Q: The target is the (S)-ureidoglycine aminohydrolase cupin domain-containing protein from Mycobacteriales.

Target sequence: MTHIPAPAEMEPTPIVGATILSGEPKAAGSILYSTPDGRGTVGLFSCTPGKFRFTLEAEEFTHLLAGHIVIETDAGETIDATAGDTYILPAGQSMLIDIRETITDVYLSWSDA

Starting nanobody, numbered sequentially along the chain: EVQLVESGGGLVQTGGSLRLSCTASGSILRFRAMGWYRQVPGTQYELVAGITRRGKIKYEDSVKGRFTISRDNAKNTLYLQMNSLKPEDTGMYYCAGSVRWFVADSWGQGTQVTVSS

This is the structural model for those sequences.
């Protein structure tokens, strides 16, 4: 049994794995739980406005706590999400991410291997 | 909290080789991607080579065919074999691991690589 009291602290993390297209996004996060085999991770994340592209390596459940984000996949799918929205992102697709207002979210990611 | 420590840098002549190591204080299986980055002072970090947890590898164009990234999950270690080194490969090399998306959730202190003419 694991209890994660709010608010949880997040540490700033540099953006190094994405192509930044506009803005100066600043990210922060906290890993709250990882499965023993490393296949599943629960965490907190925030990121200030900016636009960037990257490829998602694992399927991901996200519940947005604050902010405004627009995501477009190479498959042509689009989400436009604000606080309270929940979405699942597929692994393996390149994504264009447009953070319009600083986001804070909780996420669960998982992979088969 | 996983900490990353780089080693294996040094001074080497053009055409020489170095092998960088990045040892983690815990399981590297938590990272969705790991990579080697380099920085020439006053510039942005440049991805040199990356490897995802599933084994997909990406190299920066200027190092393709010369550098090889690999990992040993049992030893919680990421490697970069650098062959045929050139003066333009000079820089501070950092190991980083990403748990989510495009950001380095763990980042080492760096190891210096200097390639002389």

All structures and binding effects here are computed predictions, with no experimental measurement behind them.

What happens in step 1, with p.Leu29Phe in the binder's CDR1 and p.Thr52Phe in CDR2?

A: The pair is expected to reduce affinity. In the parent, the best design so far, Leu29 grazes target Asp37 and Gly38, while Thr52 packs against and hydrogen-bonds to target Glu57. Phenylalanine cannot make that bond, but the variant has no reliable pose and neither substitution can be singled out.

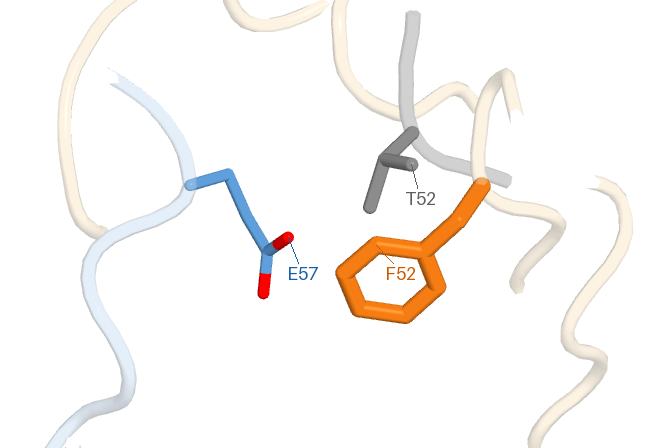
The p.Thr52Phe site beside target Glu57, with the old side chain gray, the new one orange and target residues blue. In every panel, a dashed line is a polar contact in that particular model; the description keeps to bonds found in a majority of the models.

Q: Step 2 makes p.Arg100Thr and p.Phe102Gly, both in CDR3. What follows?

A: A predicted loss. Arg100 lies against target Phe45 and Tyr107, forms salt bridges with target Glu60 and Asp105, and hydrogen-bonds to target Thr62. Phe102 packs against target Ile15, Ala18, Cys47 and Phe52. Removing both the charge and the ring plausibly explains why no dependable pose emerges.

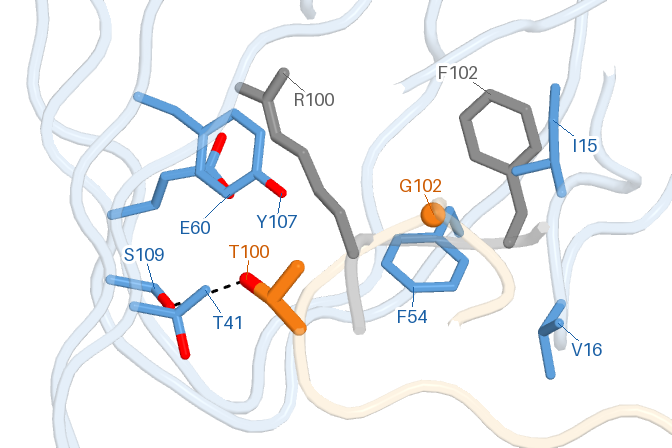
Substitutions p.Arg100Thr and p.Phe102Gly, with target Ile15, Phe54, Glu60 and Tyr107.

Q: And step 3, p.Arg30His in CDR1 with p.Arg100Leu?

A: Together they are predicted to diminish binding, and the pose is uncertain. Arg30 rests on target Ile31 in the parent. Leucine cannot reproduce Arg100's polar bonds, though either substitution could be responsible.

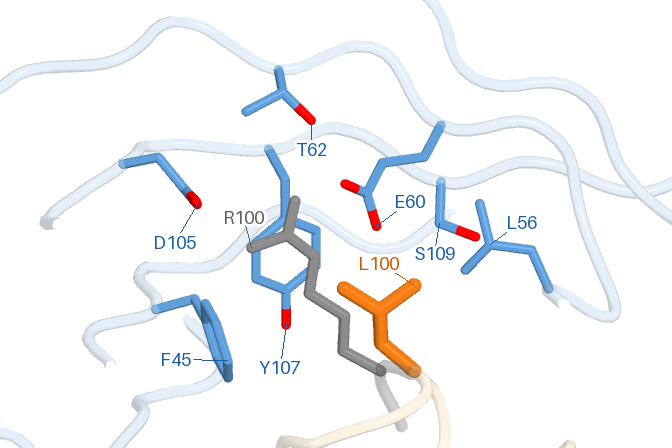
The p.Arg100Leu site with target Phe45, Glu60, Asp105 and Tyr107.

Q: What about p.Arg100His alone in step 4?

A: It is predicted to be tolerated, with about the same binding. Histidine keeps the packing on target Phe45, Glu60 and Tyr107, and a hydrogen bond to Glu60 replaces the salt bridges. A flat, polar side chain apparently suffices here. The parent stays.

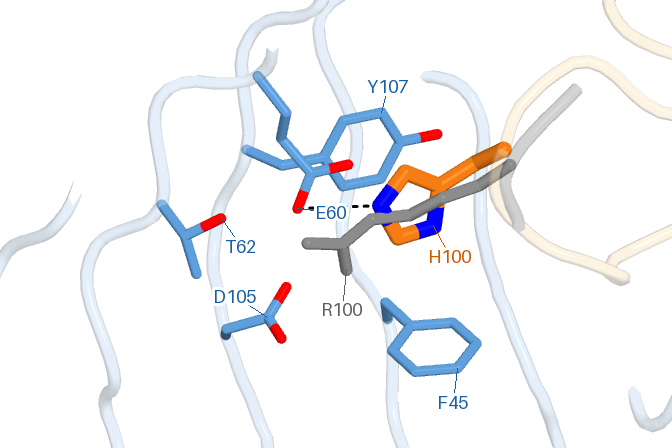
The p.Arg100His site with target Phe45, Glu60, Thr62 and Tyr107.

Q: Step 5 pairs p.Arg53Lys in CDR2 with p.Val99Ile in CDR3. How does it fare?

A: This is predicted to be damaging. Arg53 hydrogen-bonds to the backbone of target Gly38 and Ala113, despite the like charge of target Arg39 nearby. Val99 sits against target Ile31 and Thr41. Lysine has fewer hydrogen-bond donors and isoleucine needs more room, but without a credible pose these remain guesses.

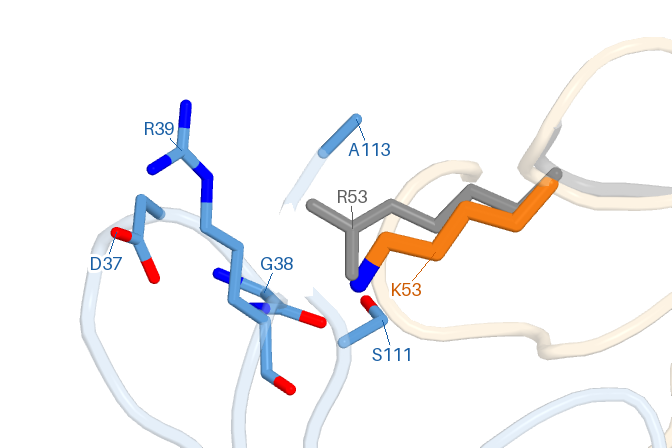
The p.Arg53Lys variant laid onto the parent's pose, with target Gly38, Arg39 and Ala113.

Q: What do p.Arg32His in CDR1 and p.Arg100Ile do in step 6?

A: They are expected to reduce affinity. Arg32 packs on target Ala58 and hydrogen-bonds to target Ser109, Ser111 and the Arg39 backbone. Histidine may be too short to span these, and isoleucine lacks Arg100's polar tip. No convincing pose is found.

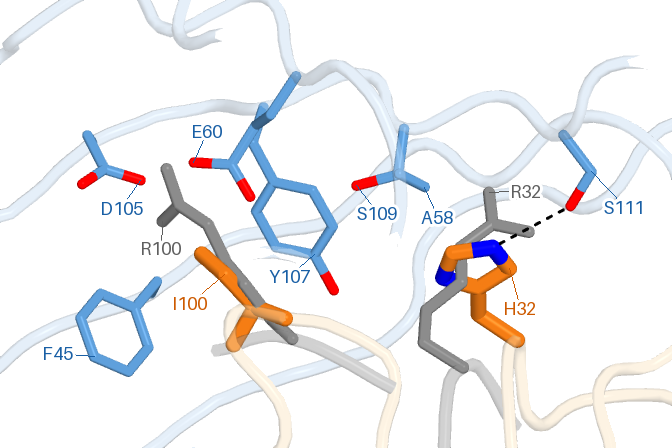
Substitutions p.Arg32His and p.Arg100Ile, with target Ala58, Glu60, Tyr107, Ser109 and Ser111.

Q: And p.Arg30Ile with p.Lys56Arg, in CDR2, for step 7?

A: These are predicted to boost binding, and both enter the parent. Position 30 moves its packing from target Ile31 to Ser34. Lys56 has no lasting contact, whereas Arg56 rests on target Thr55 and forms a salt bridge with target Glu57. Binder Ser27 also gains a hydrogen bond to the target's Asp37 backbone. The new charge pairing may help, but the credit is shared.

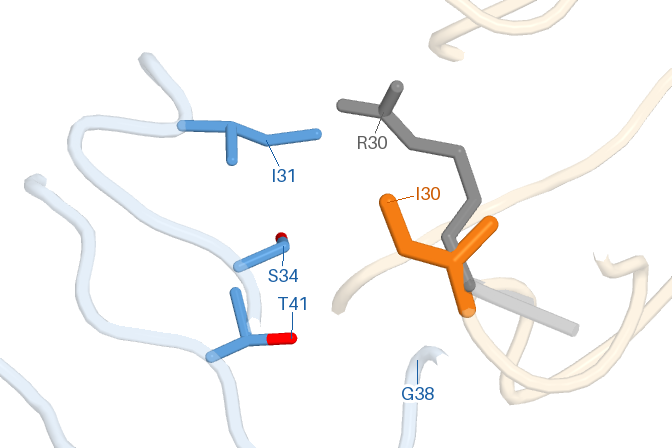
The p.Arg30Ile site with target Ile31, Ser34, Gly38 and Thr41.

Q: Step 8 makes p.Arg100Ile by itself. What is the result?

A: A large predicted loss, with no trustworthy pose. Isoleucine cannot bond to target Glu60, Thr62 or Asp105 as arginine does. Since histidine is tolerated, the likely problem is the missing hydrogen-bond donor or the branched shape, more than the charge.

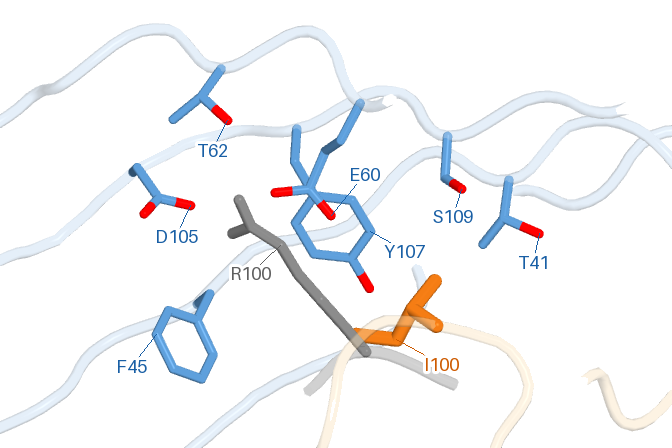
The p.Arg100Ile site with target Phe45, Glu60, Thr62 and Asp105.

Q: How about p.Thr52Ala and p.Val99Ser in step 9?

A: Binding is predicted to diminish. Alanine lacks the hydroxyl that bonds to target Glu57, and serine offers less nonpolar surface to target Ile31 and Thr41. Either could matter, and the variant cannot be placed with confidence.

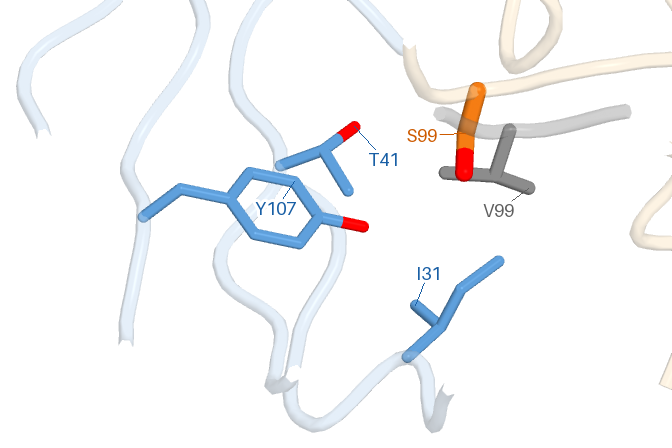
The p.Val99Ser site with target Ile31, Thr41 and Tyr107.

Q: What comes of p.Thr52Tyr and p.Val99Asn in step 10?

A: The combination is expected to reduce affinity. Tyr52 still touches target Glu57 but without the hydrogen bond, and Asn99 only brushes target Ile31, Thr41 and Tyr107. The binder shifts, rearranging Arg32's contacts and losing those that Ser27 and Ile30 gain in step 7.

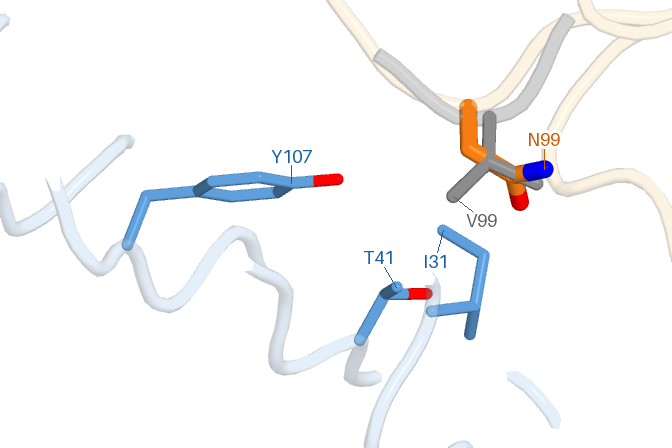
The p.Val99Asn site with target Ile31, Thr41 and Tyr107.

Q: Step 11 brings p.Phe102Lys and p.Ala104Ser to CDR3. With what effect?

A: They are predicted to be severely damaging, leaving no reliable pose. Ala104 only skims target Pro14 and Thr13, while Phe102 lies among target Ile15, Ala18, Ala27, Cys47 and Phe52. Putting a charge in that nonpolar patch is the likelier cause, though it is not isolated.

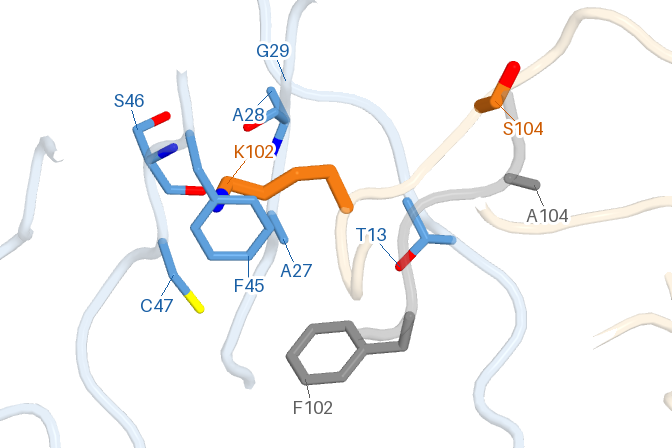
The variant with p.Phe102Lys and p.Ala104Ser laid onto the parent's pose, with target Thr13, Ala27, Phe45 and Cys47.

Q: And step 12, p.Trp101Gly in CDR3?

A: It is expected to enhance affinity greatly, and it joins the parent. Trp101 packs against target Phe45, Phe52, Phe54, Leu56, Ile69 and Ile97 and hydrogen-bonds to target Glu60. Glycine merely grazes target Gly17 and Glu57, but the pose shifts.

Binder Phe102 now takes over the packing on target Phe45, Phe54 and Leu56, and its backbone bonds to target Val16 and Gly17. Arg100 pairs backbone to backbone with target Glu57, and Arg32 gains bonds to the target's Arg39 and Ser109 backbone, although Thr52 loses its bond to Glu57. Glycine's small size and flexibility seem to let the loop settle better, so even a well-packed residue may hold its neighbors back.

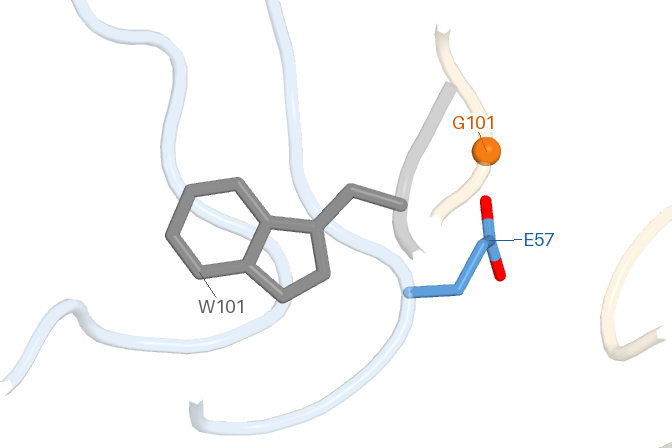
The p.Trp101Gly site with target Glu57, the old binder laid onto the new pose.

Q: What does p.Gly101Gln do in step 13?

A: It brings a large predicted loss. Glutamine adds packing on target Leu56 and hydrogen bonds to the backbone of target Glu57 and Ala58. However, binder Arg100 loses its backbone pairing with Glu57, and Arg32 its bond to target Arg39. Like tryptophan, glutamine appears to make contacts at the expense of the loop's fit.

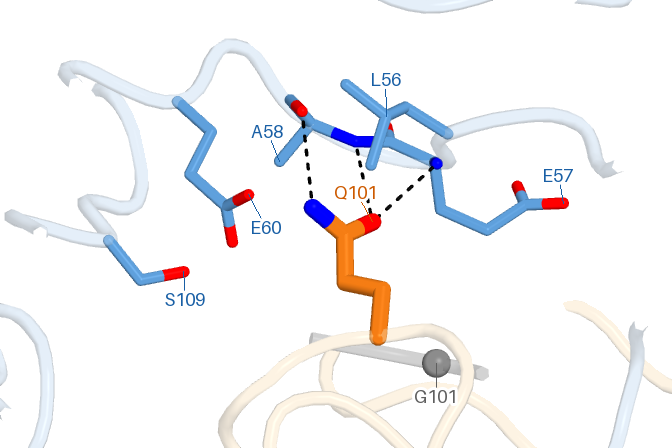
The p.Gly101Gln site with target Leu56, Glu57 and Ala58.

Q: And p.Arg100Trp in step 14?

A: Affinity is expected to be sharply reduced, and no pose is well supported. In this parent, Arg100 packs on target Phe45 and Tyr107 and forms a salt bridge with target Glu60. Tryptophan is flat like histidine, but may be too bulky to offer Glu60 a polar partner.

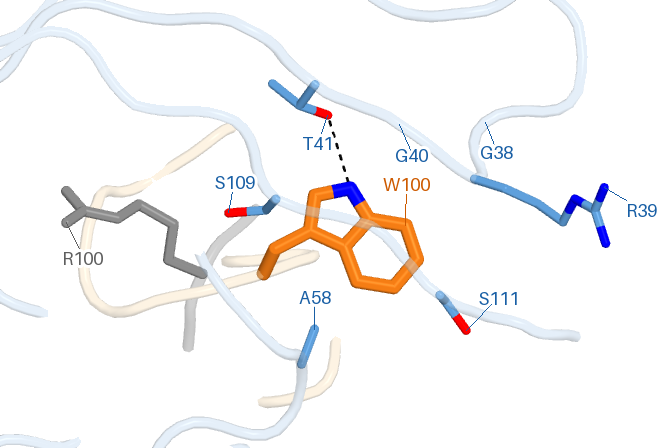
The p.Arg100Trp site with target Arg39, Thr41, Ala58 and Ser109.

Q: Step 15 combines p.Phe102Pro with p.Asp105Tyr in the binder's CDR3. What happens?

A: They are predicted to diminish binding greatly. Proline keeps backbone contact with target Val16 and Gly17 and touches target Ala18 and Phe54, but gives up Phe45, Phe52 and Leu56. Tyr105 rests on target Ile31, as the aspartate does. Binder Ile30 and Arg32 also lose contacts. The lost aromatic packing is a plausible cause, though tyrosine may contribute.

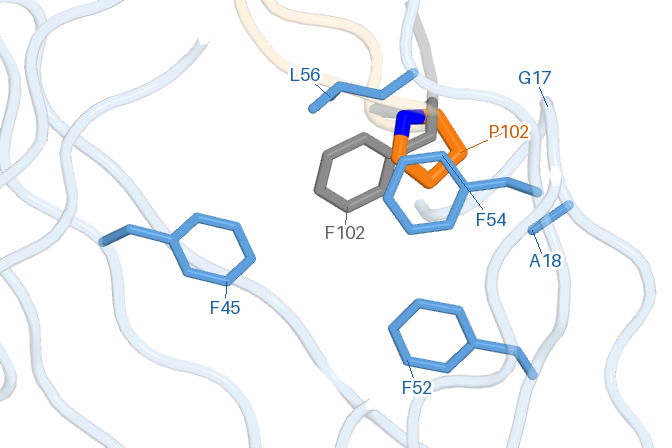
The p.Phe102Pro site with target Gly17, Phe45, Phe52, Phe54 and Leu56.

Q: What about p.Leu29Ile, with p.Arg54Val in CDR2, in step 16?

A: The pair is predicted to be advantageous, and both are carried forward. Ile29 packs on target Asp37 just as leucine does. Arg54 only brushes target Ser111, and Val54 target Ala113. These contacts do not explain the gain.

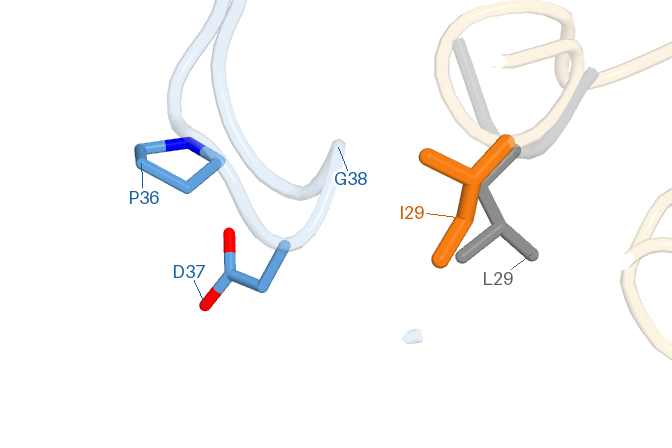
The p.Leu29Ile site with target Pro36, Asp37 and Gly38.

Q: And p.Val99Thr in step 17?

A: That is a predicted loss. Threonine stays against target Ile31 but loses target Thr41, and binder Arg32 no longer packs on target Ser109. The two side chains have nearly the same shape, so swapping a methyl for a hydroxyl suggests that this spot prefers nonpolar contact.

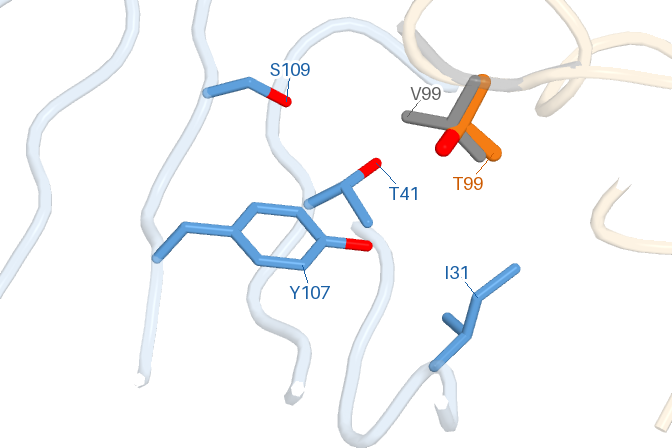
The p.Val99Thr site with target Ile31, Thr41, Tyr107 and Ser109.

Q: Which design is best overall?

A: The one from step 16, carrying p.Leu29Ile, p.Arg30Ile, p.Arg54Val, p.Lys56Arg and p.Trp101Gly. It is predicted to bind far better than the start, with a confidently modelled interface.

Final sequence: EVQLVESGGGLVQTGGSLRLSCTASGSIIIFRAMGWYRQVPGTQYELVAGITRVGRIKYEDSVKGRFTISRDNAKNTLYLQMNSLKPEDTGMYYCAGSVRGFVADSWGQGTQVTVSS

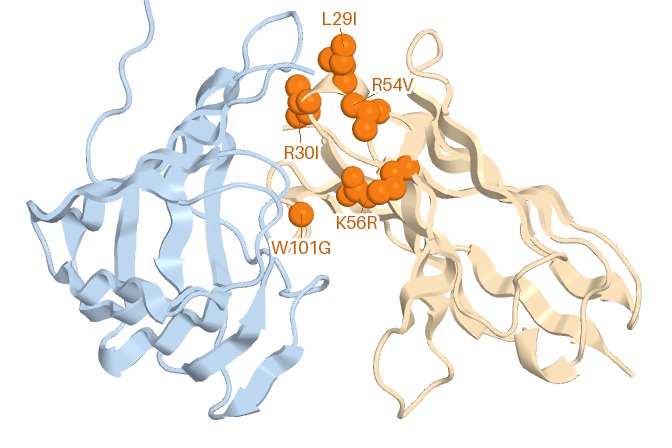
The final complex, with the target pale blue, the binder pale orange and side chains that differ from the start as orange spheres.

Q: What does this target want from a binder?

A: The predictions favor a CDR3 that combines nonpolar packing with backbone hydrogen bonds. Gly101 appears to let Phe102 lie among target Phe45, Phe52, Phe54 and Leu56, while the binder's backbone pairs with target Pro14, Val16, Gly17 and Glu57. Position 99 suits valine, against target Ile31 and Thr41. Position 100 suits a flat hydrogen-bond donor facing target Glu60: arginine, or histidine in the earlier pose.

Around that loop, the favored design uses Arg32 to reach target Arg39, Ser109 and Ser111, Arg53 for the target's Gly38 and Ala113 backbone, and Arg56 for target Glu57. Ile29 and Ile30 rest on target Asp37 and Ser34, and framework Tyr37 and Trp107 on target Val16.

The predictions argue against tryptophan or glutamine at 101, isoleucine or tryptophan at 100, and a polar side chain at 99. Replacing Phe102, Arg32 or Arg53 also looks unfavorable, though that evidence comes only from paired substitutions.